The target was acylphosphatase, with the sequence: MGYVRKKVLFYGYVQGVGFRYFAKMNAQRFNVTGFVENLYDGSVHMEVEGKDYVVDAYLKTLQKGNRYIDVQRMDIKDIPLKGDKSFKVRDYF

The starting nanobody, numbered sequentially along its chain, was: QVQLQESGGGLVQAGGSLRLSCAASGSSSSIDIAGWYRQAPGKQREFVAISVDGNSVYAGSVKGRFTISRDNAKNTVYLQMNSLEPEDTAVYYCNVLISKEYYWGQGTQVTVSA

A model of the two together, with the target as the first chain:
Amino acid sequence: MGYVRKKVLFYGYVQGVGFRYFAKMNAQRFNVTGFVENLYDGSVHMEVEGKDYVVDAYLKTLQKGNRYIDVQRMDIKDIPLKGDKSFKVRDYF
Amino acid sequence: QVQLQESGGGLVQAGGSLRLSCAASGSSSSIDIAGWYRQAPGKQREFVAISVDGNSVYAGSVKGRFTISRDNAKNTVYLQMNSLEPEDTAVYYCNVLISKEYYWGQGTQVTVSA
Repeated sequence: MGYVRKKVLFYGYVQGVGFRYFAKMNAQRFNVTGFVENLYDGSVHMEVEGKDYVVDAYLKTLQKGNRYIDVQRMDIKDIPLKGDKSFKVRDYF
Repeated sequence: QVQLQESGGGLVQAGGSLRLSCAASGSSSSIDIAGWYRQAPGKQREFVAISVDGNSVYAGSVKGRFTISRDNAKNTVYLQMNSLEPEDTAVYYCNVLISKEYYWGQGTQVTVSA
């Protein structure tokens, strides 16, 4: 039962729909750390760190979205731990 | 409008069992995501269990001891808690997704004595 860090790209109706706030709110509830940011191509980039089973549940929850958020694809890659102390929304353009 | 009724909490000795229930009323739609969270005094709320798309995922500290289940006909979510330990002492909250909206229960206290 290990700590993981994942790089995630979210595609779909994920910008301008409150997704980054949704991701931060759920990150606090699941007690995971990292960041989320919009990219130029309309996708959302995340790095998330925590216990492996918690990160898995967190990402499944985000994939379900809500009435405004429609996640159509997630690309997930394991990356090295960085030891973030919080979860942050990054403004990127 | 959706209302959640939680029940099943209480005081139990270590090694014992409790079953929490969370019944949703006020909507014709079924529960899409069902989850249980807990918060011990002085700690942050933590994930316990989630049921999504017919799959169940558990926190490592409760895996093998706790089981999330549903009765879709009653629009009710359950958490069966076996082999309880003092470290399981917390306020337990259900959280459900119905018609793209999330709802939280008011919480039920579970206290596990040595």

Every structure and effect described here was predicted by computation, and none was measured.

The first design carried Y102F in CDR3 and was predicted to bind more weakly than the starting nanobody, which remained the baseline. The binder's Tyr102 had rested against the target's Phe22. Phenylalanine kept the aromatic ring and lacked only the hydroxyl, so the ring alone was apparently not enough. The variant could not be placed reliably on the target, which left the hydroxyl's role unexplained.

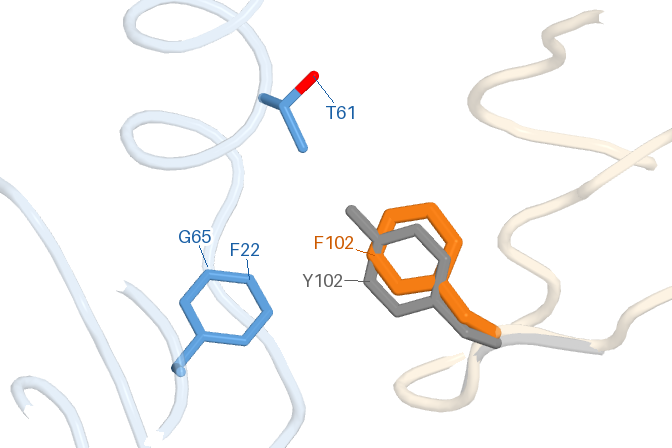
Y102F is laid onto the baseline pose near target Phe22, Thr61 and Gly65, with the old side chain gray, the new one orange and target residues blue. Throughout, dashed lines are the polar contacts of just the one model drawn; the text counts only contacts that most of the models share.

K100N, also in CDR3, weakened predicted binding too. The binder's Lys100 had hydrogen-bonded to the backbone of target Lys64 and Asn66 while lying against Asn66 and Arg67. No dependable pose emerged with asparagine. Its amide can donate hydrogen bonds, but the shorter, uncharged side chain probably could not reach the same backbone carbonyls.

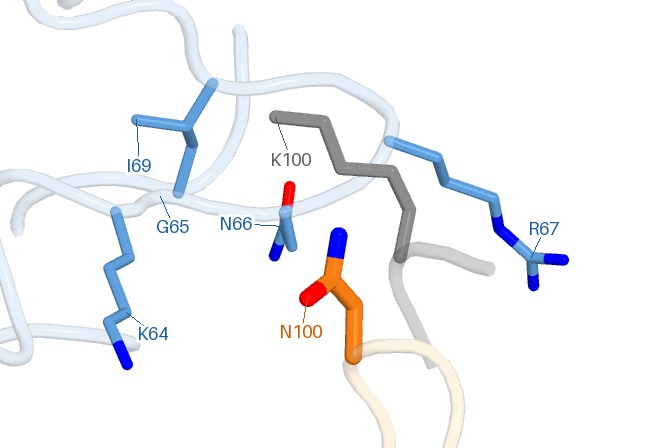
K100N is shown with target Lys64, Gly65, Asn66, Arg67 and Ile69.

With L97R in CDR3, the nanobody was predicted to bind much more weakly. Its Leu97 had only grazed the target's Lys64, and the arginine variant had no well-defined binding position. A positive charge beside that lysine may have been repelled, and losing a hydrophobic side chain at the base of the loop may also have mattered.

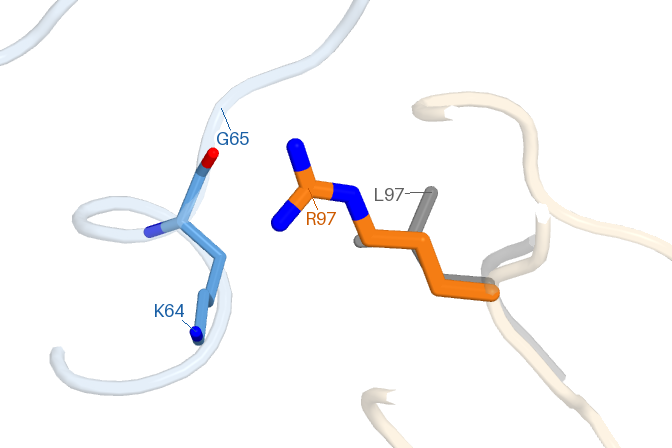
L97R is overlaid on the baseline pose beside target Lys64 and Gly65.

The substitution Y102S gave much weaker predicted binding. Serine kept a hydroxyl but removed the ring that had met target Phe22, and the modelled complex became uncertain. Since phenylalanine had cost less here, the ring seemed to supply a useful contact, with the complete tyrosine suiting the site best of the three.

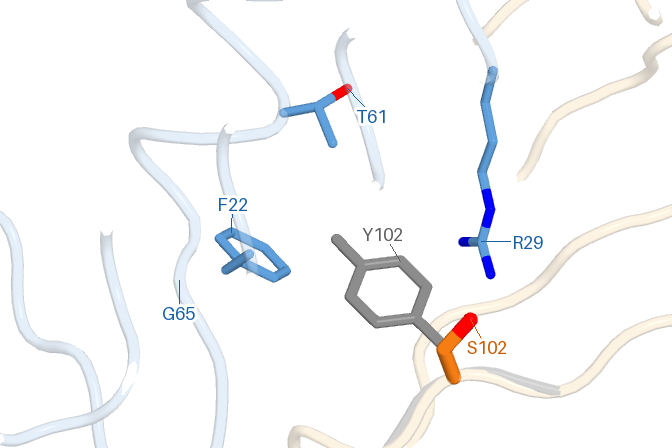
Y102S is overlaid on the baseline pose with target Phe22, Arg29, Thr61 and Gly65.

A design combining D32W in CDR1 with D53Q in CDR2 was predicted to bind far more weakly. Both binder aspartates had formed salt bridges with the target's Lys64. Neither replacement carried a charge, and no trustworthy pose was found. Leaving that lysine without its acidic partners was a plausible cause, as was the bulk of tryptophan, but the two substitutions could not be judged separately.

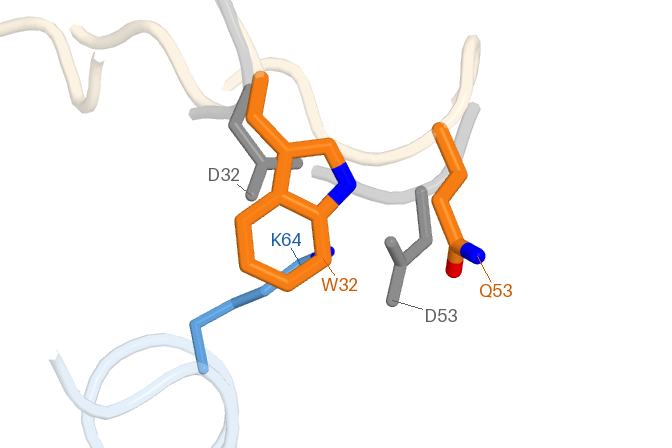
D32W and D53Q are overlaid on the baseline pose around target Lys64.

Next came L97A, for which predicted binding was much weaker. The faint contact between the binder's Leu97 and target Lys64 hardly explained so large a loss, and the variant's placement was unresolved. Alanine added no charge, so repulsion could not account for both results at this position. More likely, leucine's hydrophobic bulk helped to support CDR3.

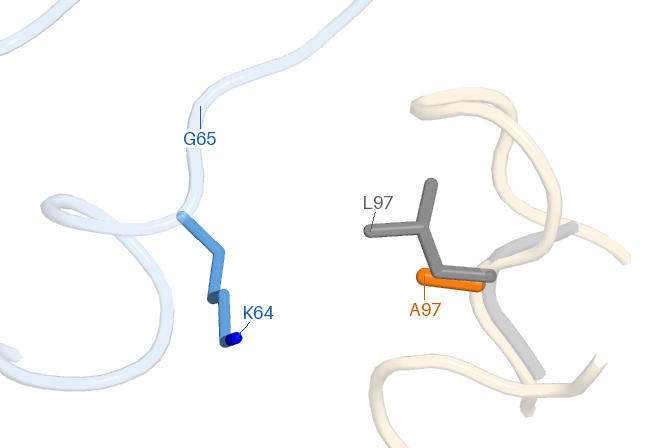
L97A is shown beside target Lys64 and Gly65.

The D53E design, altered in CDR2, was predicted to bind much more tightly and became the baseline. The binder's Asp53 had made a salt bridge with target Lys64. Glutamate, longer by one methylene, kept that bridge and also packed against target Lys60 and Lys64. The extra reach presumably let it lie along the lysines' hydrocarbon stems while still pairing charges.

Contacts shifted elsewhere as well. The binder's Ile33 gained target Thr61, its Val52 gained target Ala57, and its framework residue Phe47 exchanged target Phe30 for Arg29. Packing was lost between binder Val57 and target Ala57, and between binder Lys100 and target Arg67. Part of the benefit may therefore have come from a resettling of the whole interface.

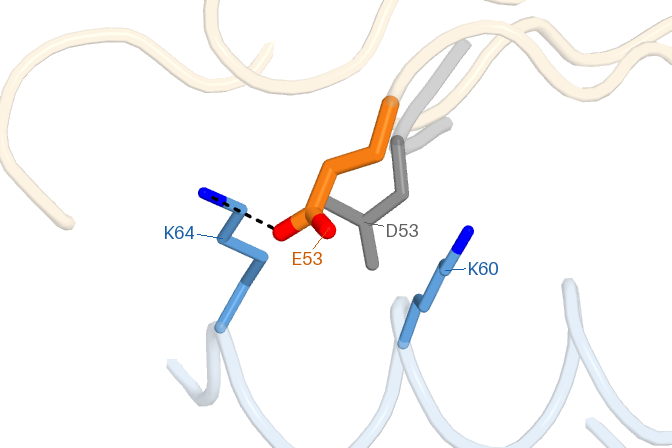
D53E is shown with target Lys60 and Lys64, with the earlier binder laid onto the new pose.

On this baseline, V52W in CDR2 sharply weakened predicted binding. The binder's Val52 had fitted against Ala57 and Lys60 on a target helix. The tryptophan variant yielded no reliable complex, and its large double ring was probably too much for a space that suited a compact valine.

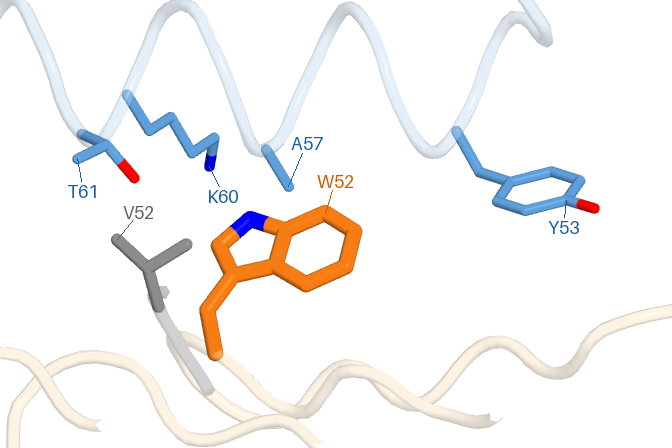
V52W is shown with target Tyr53, Ala57, Lys60 and Thr61.

The CDR3 substitution E101S was predicted to make the nanobody bind much more weakly. Its Glu101 had both packed against target Arg67 and formed a salt bridge with it, whereas serine scarcely reached the arginine. The binder's Asp32 also lost its packing against target Lys64. In return, binder Lys100 and Tyr102 picked up contacts with target Arg67 and Phe22, respectively, and binder Lys63 no longer sat near the like charge of target Lys51. These gains apparently could not replace the missing charge pair.

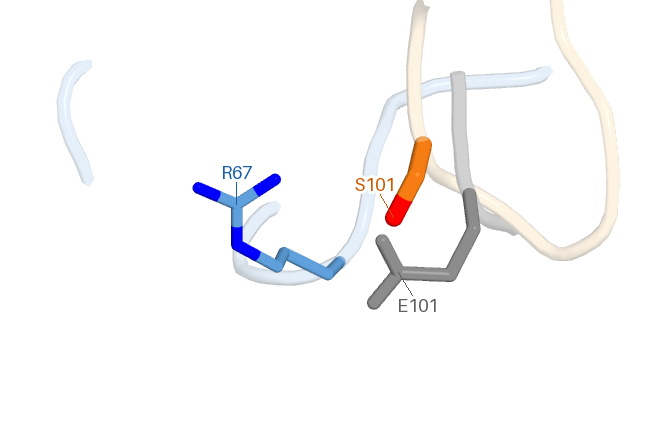
E101S is shown beside target Arg67.

Together, V57I in CDR2 and L97Y in CDR3 led to far weaker predicted binding. In the baseline, the binder's Val57 touched target Phe30 and Val54, and its Leu97 now packed against target Lys64. Both replacements were larger and might have crowded the interface, but with no clear pose and two changes at once, neither could be singled out.

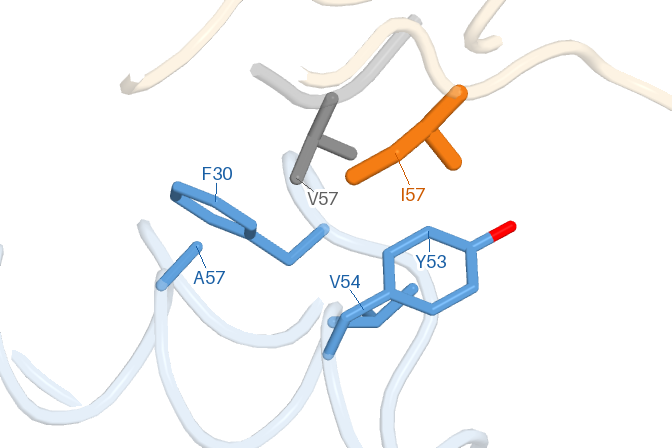
V57I is shown with target Phe30, Tyr53, Val54 and Ala57.

Another paired design, N55K in CDR2 with K100R in CDR3, was expected to bind much more weakly. The binder's Asn55 had hydrogen-bonded to target Asp56 and the backbone of target Tyr53, and had touched target Ala57. Its Lys100 had bonded to the target backbone at Lys64, Arg67 and Ile69. Both sets of hydrogen bonds depended on geometry and could have been disturbed, but the model was too uncertain to show which was.

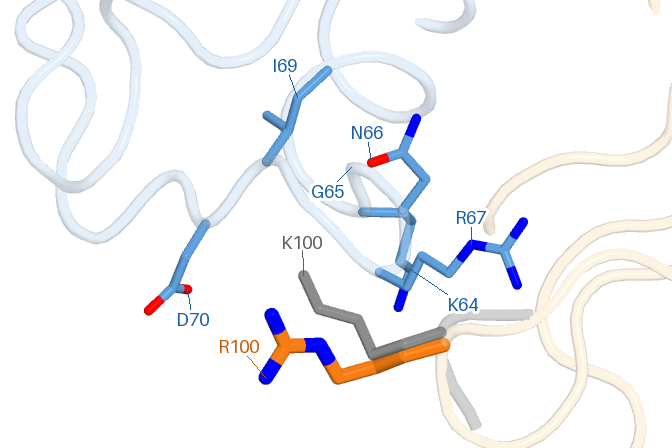
K100R is overlaid on the baseline pose with target Lys64, Gly65, Asn66, Arg67, Ile69 and Asp70.

Predicted binding was also much weaker with D32Y in CDR1. In this baseline the binder's Asp32 lay against target Lys64 without its original salt bridge. The tyrosine variant found no convincing position. A small acidic residue probably still suited that positive neighbourhood better than a bulky aromatic, which was consistent with the earlier design containing D32W.

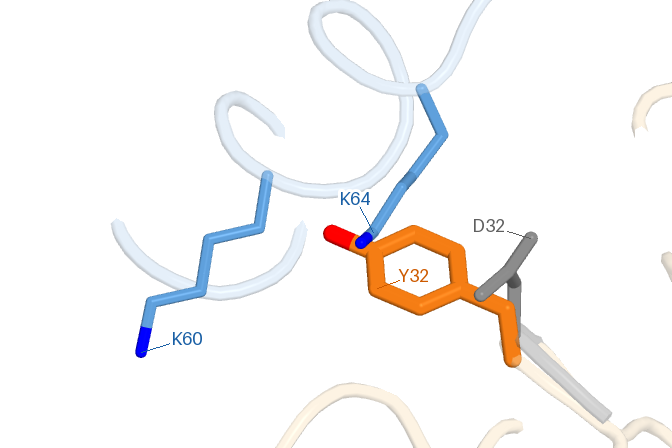
D32Y is overlaid on the baseline pose near target Lys60 and Lys64.

The E53I design was predicted to bind far more weakly. The binder's Glu53 had packed against target Lys60 and Lys64 and paired with the charge of the latter. Isoleucine offered a hydrocarbon surface without a charge, and its complex could not be modelled with confidence. Read alongside D53E, this suggested that the position needed both negative charge and reach.

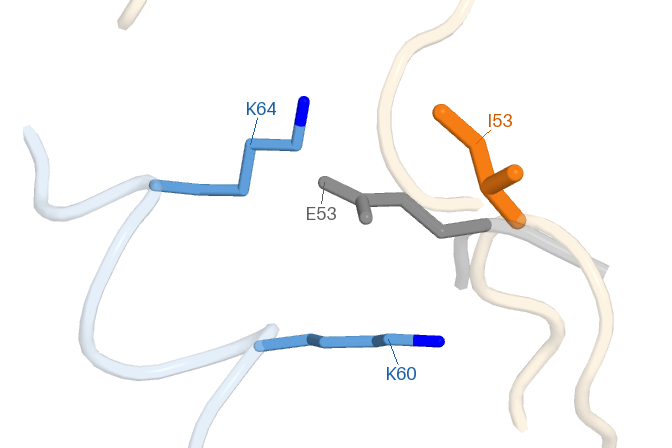
E53I is overlaid on the baseline pose near target Lys60 and Lys64.

With S29G in CDR1 and N55Y in CDR2, the nanobody was predicted to bind more tightly, and both substitutions entered the baseline. Binder position 29 had no persistent target contact before or after. At position 55, tyrosine gave up asparagine's bond to the backbone of target Tyr53 but kept a hydrogen bond to target Asp56, and it spread across Tyr53, Asp56, Ala57 and Lys60 on that helix. Elsewhere, binder Val57 lost contact with target Val54, and binder Lys63 lost a hydrogen bond to target Tyr53. The broader aromatic packing was the more visible explanation, although an effect of glycine on the shape of CDR1 could not be excluded.

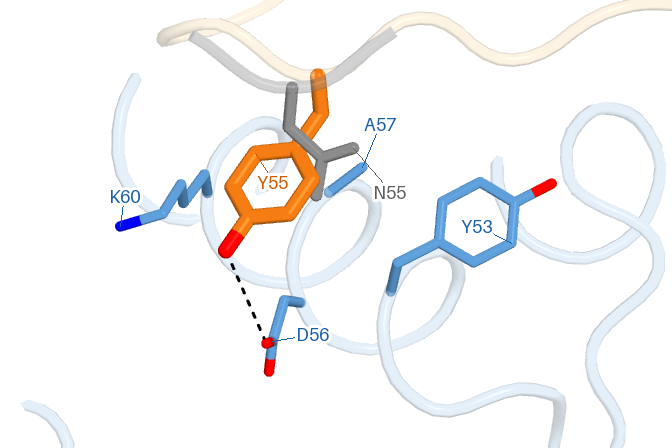
N55Y is shown with target Tyr53, Asp56, Ala57 and Lys60.

The neighbouring CDR2 substitution S56T tightened predicted binding and was carried forward. The binder's Ser56 had only brushed target Tyr53, whereas Thr56 made a hydrogen bond to it through the binder's backbone. Binder Tyr102 also regained its contact with target Phe22. Because the new bond involved the main chain, threonine's branched side chain may have acted indirectly, by holding the loop in a suitable shape.

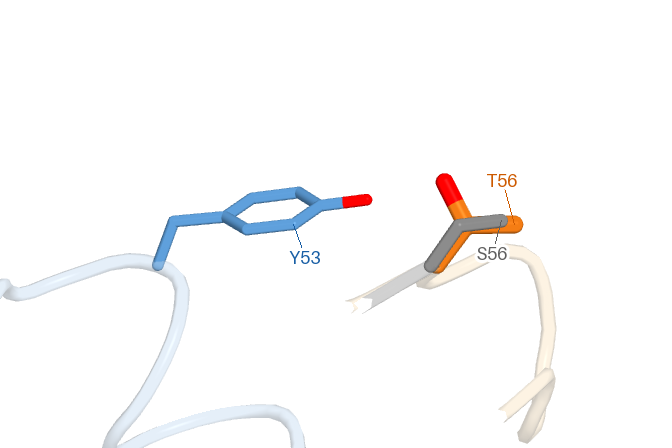
S56T is shown beside target Tyr53.

On its own, K100R left predicted binding about the same, and the baseline kept lysine. Arginine preserved the bonds to the target backbone at Asn66, Arg67 and Ile69, lost the one at Lys64, and added packing and a salt bridge with target Asp70. The exchange seemed roughly even. It also pointed to N55K as the likelier problem in the earlier pair, though the baseline had changed since then.

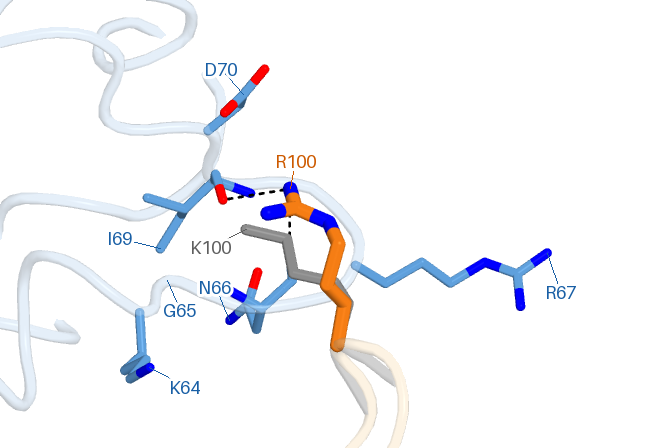
K100R is shown with target Lys64, Gly65, Asn66, Arg67, Ile69 and Asp70.

When L97A was applied to the current baseline, the design was predicted to bind much more weakly. The binder's Leu97 had packed against target Lys64, while alanine made no lasting contact. In addition, binder Lys100 lost its hydrogen bonds to the backbone of target Lys64 and Ile69. This loss three residues away supported the inference that leucine helped to position the rest of CDR3.

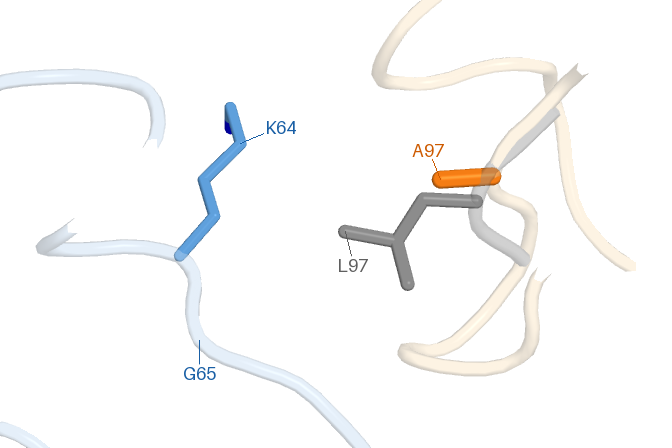
L97A is shown with target Lys64 and Gly65.

S99A in CDR3 made no appreciable difference to predicted binding and was not retained. Neither serine nor alanine engaged the target consistently, so the hydroxyl at this position appeared dispensable.

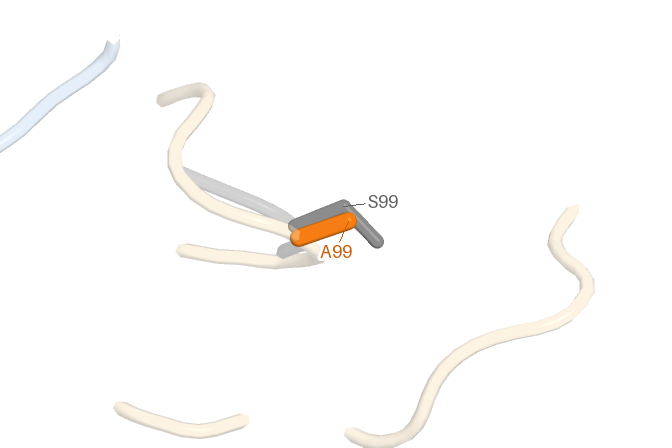
S99A is shown with no target residue close enough to be drawn.

The Y55F design, changed in CDR2, was predicted to bind much more weakly, so tyrosine stayed. Phenylalanine still covered target Asp56, Ala57 and Lys60 but no longer touched target Tyr53. The hydroxyl was the only chemical difference and may have helped to seat the ring. However, the earlier hydrogen bond to target Asp56 was not evident in this baseline, and the contacts explained the size of the loss only in part.

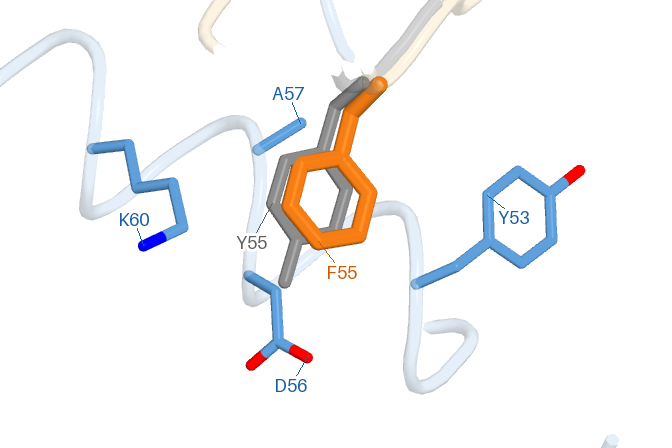
Y55F is shown with target Tyr53, Asp56, Ala57 and Lys60.

The best design overall carried S29G, D53E, N55Y and S56T. It had a confidently modelled interface and was predicted to bind much more tightly than the starting nanobody.

Its sequence was: QVQLQESGGGLVQAGGSLRLSCAASGSSGSIDIAGWYRQAPGKQREFVAISVEGYTVYAGSVKGRFTISRDNAKNTVYLQMNSLEPEDTAVYYCNVLISKEYYWGQGTQVTVSA

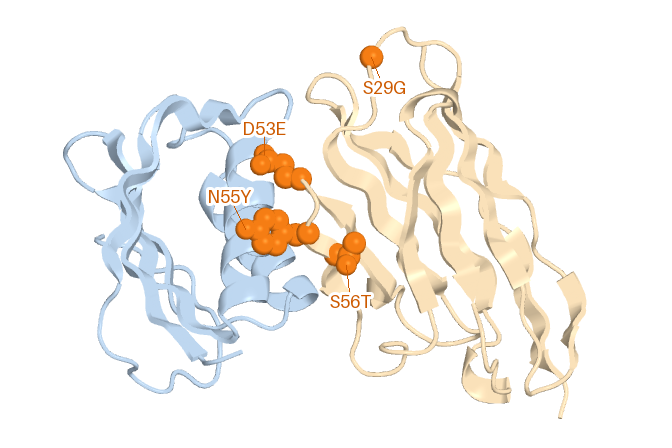
The whole final complex is shown with the target pale blue, the binder pale orange and the side chains that differ from the start as orange spheres.

Against this target, the predictions favored acidic binder residues facing basic ones: Glu53 bridging target Lys60 and Lys64, Asp32 beside target Lys64, and Glu101 paired with target Arg67. Along the target helix from Tyr53 to Lys64, they favored a complete tyrosine at binder position 55, threonine at 56, a compact valine at 52 and leucine at 97. The target loop beyond that helix suited a long, positive hydrogen-bond donor at binder position 100, either lysine or arginine, while target Phe22 was best met by the binder's Tyr102. The changes to avoid, according to the predictions, were removing those acidic groups, placing large aromatics at binder positions 32 or 52, replacing Leu97 with a small or positive residue, shortening Lys100 to asparagine, and stripping the hydroxyl from Tyr55 or Tyr102.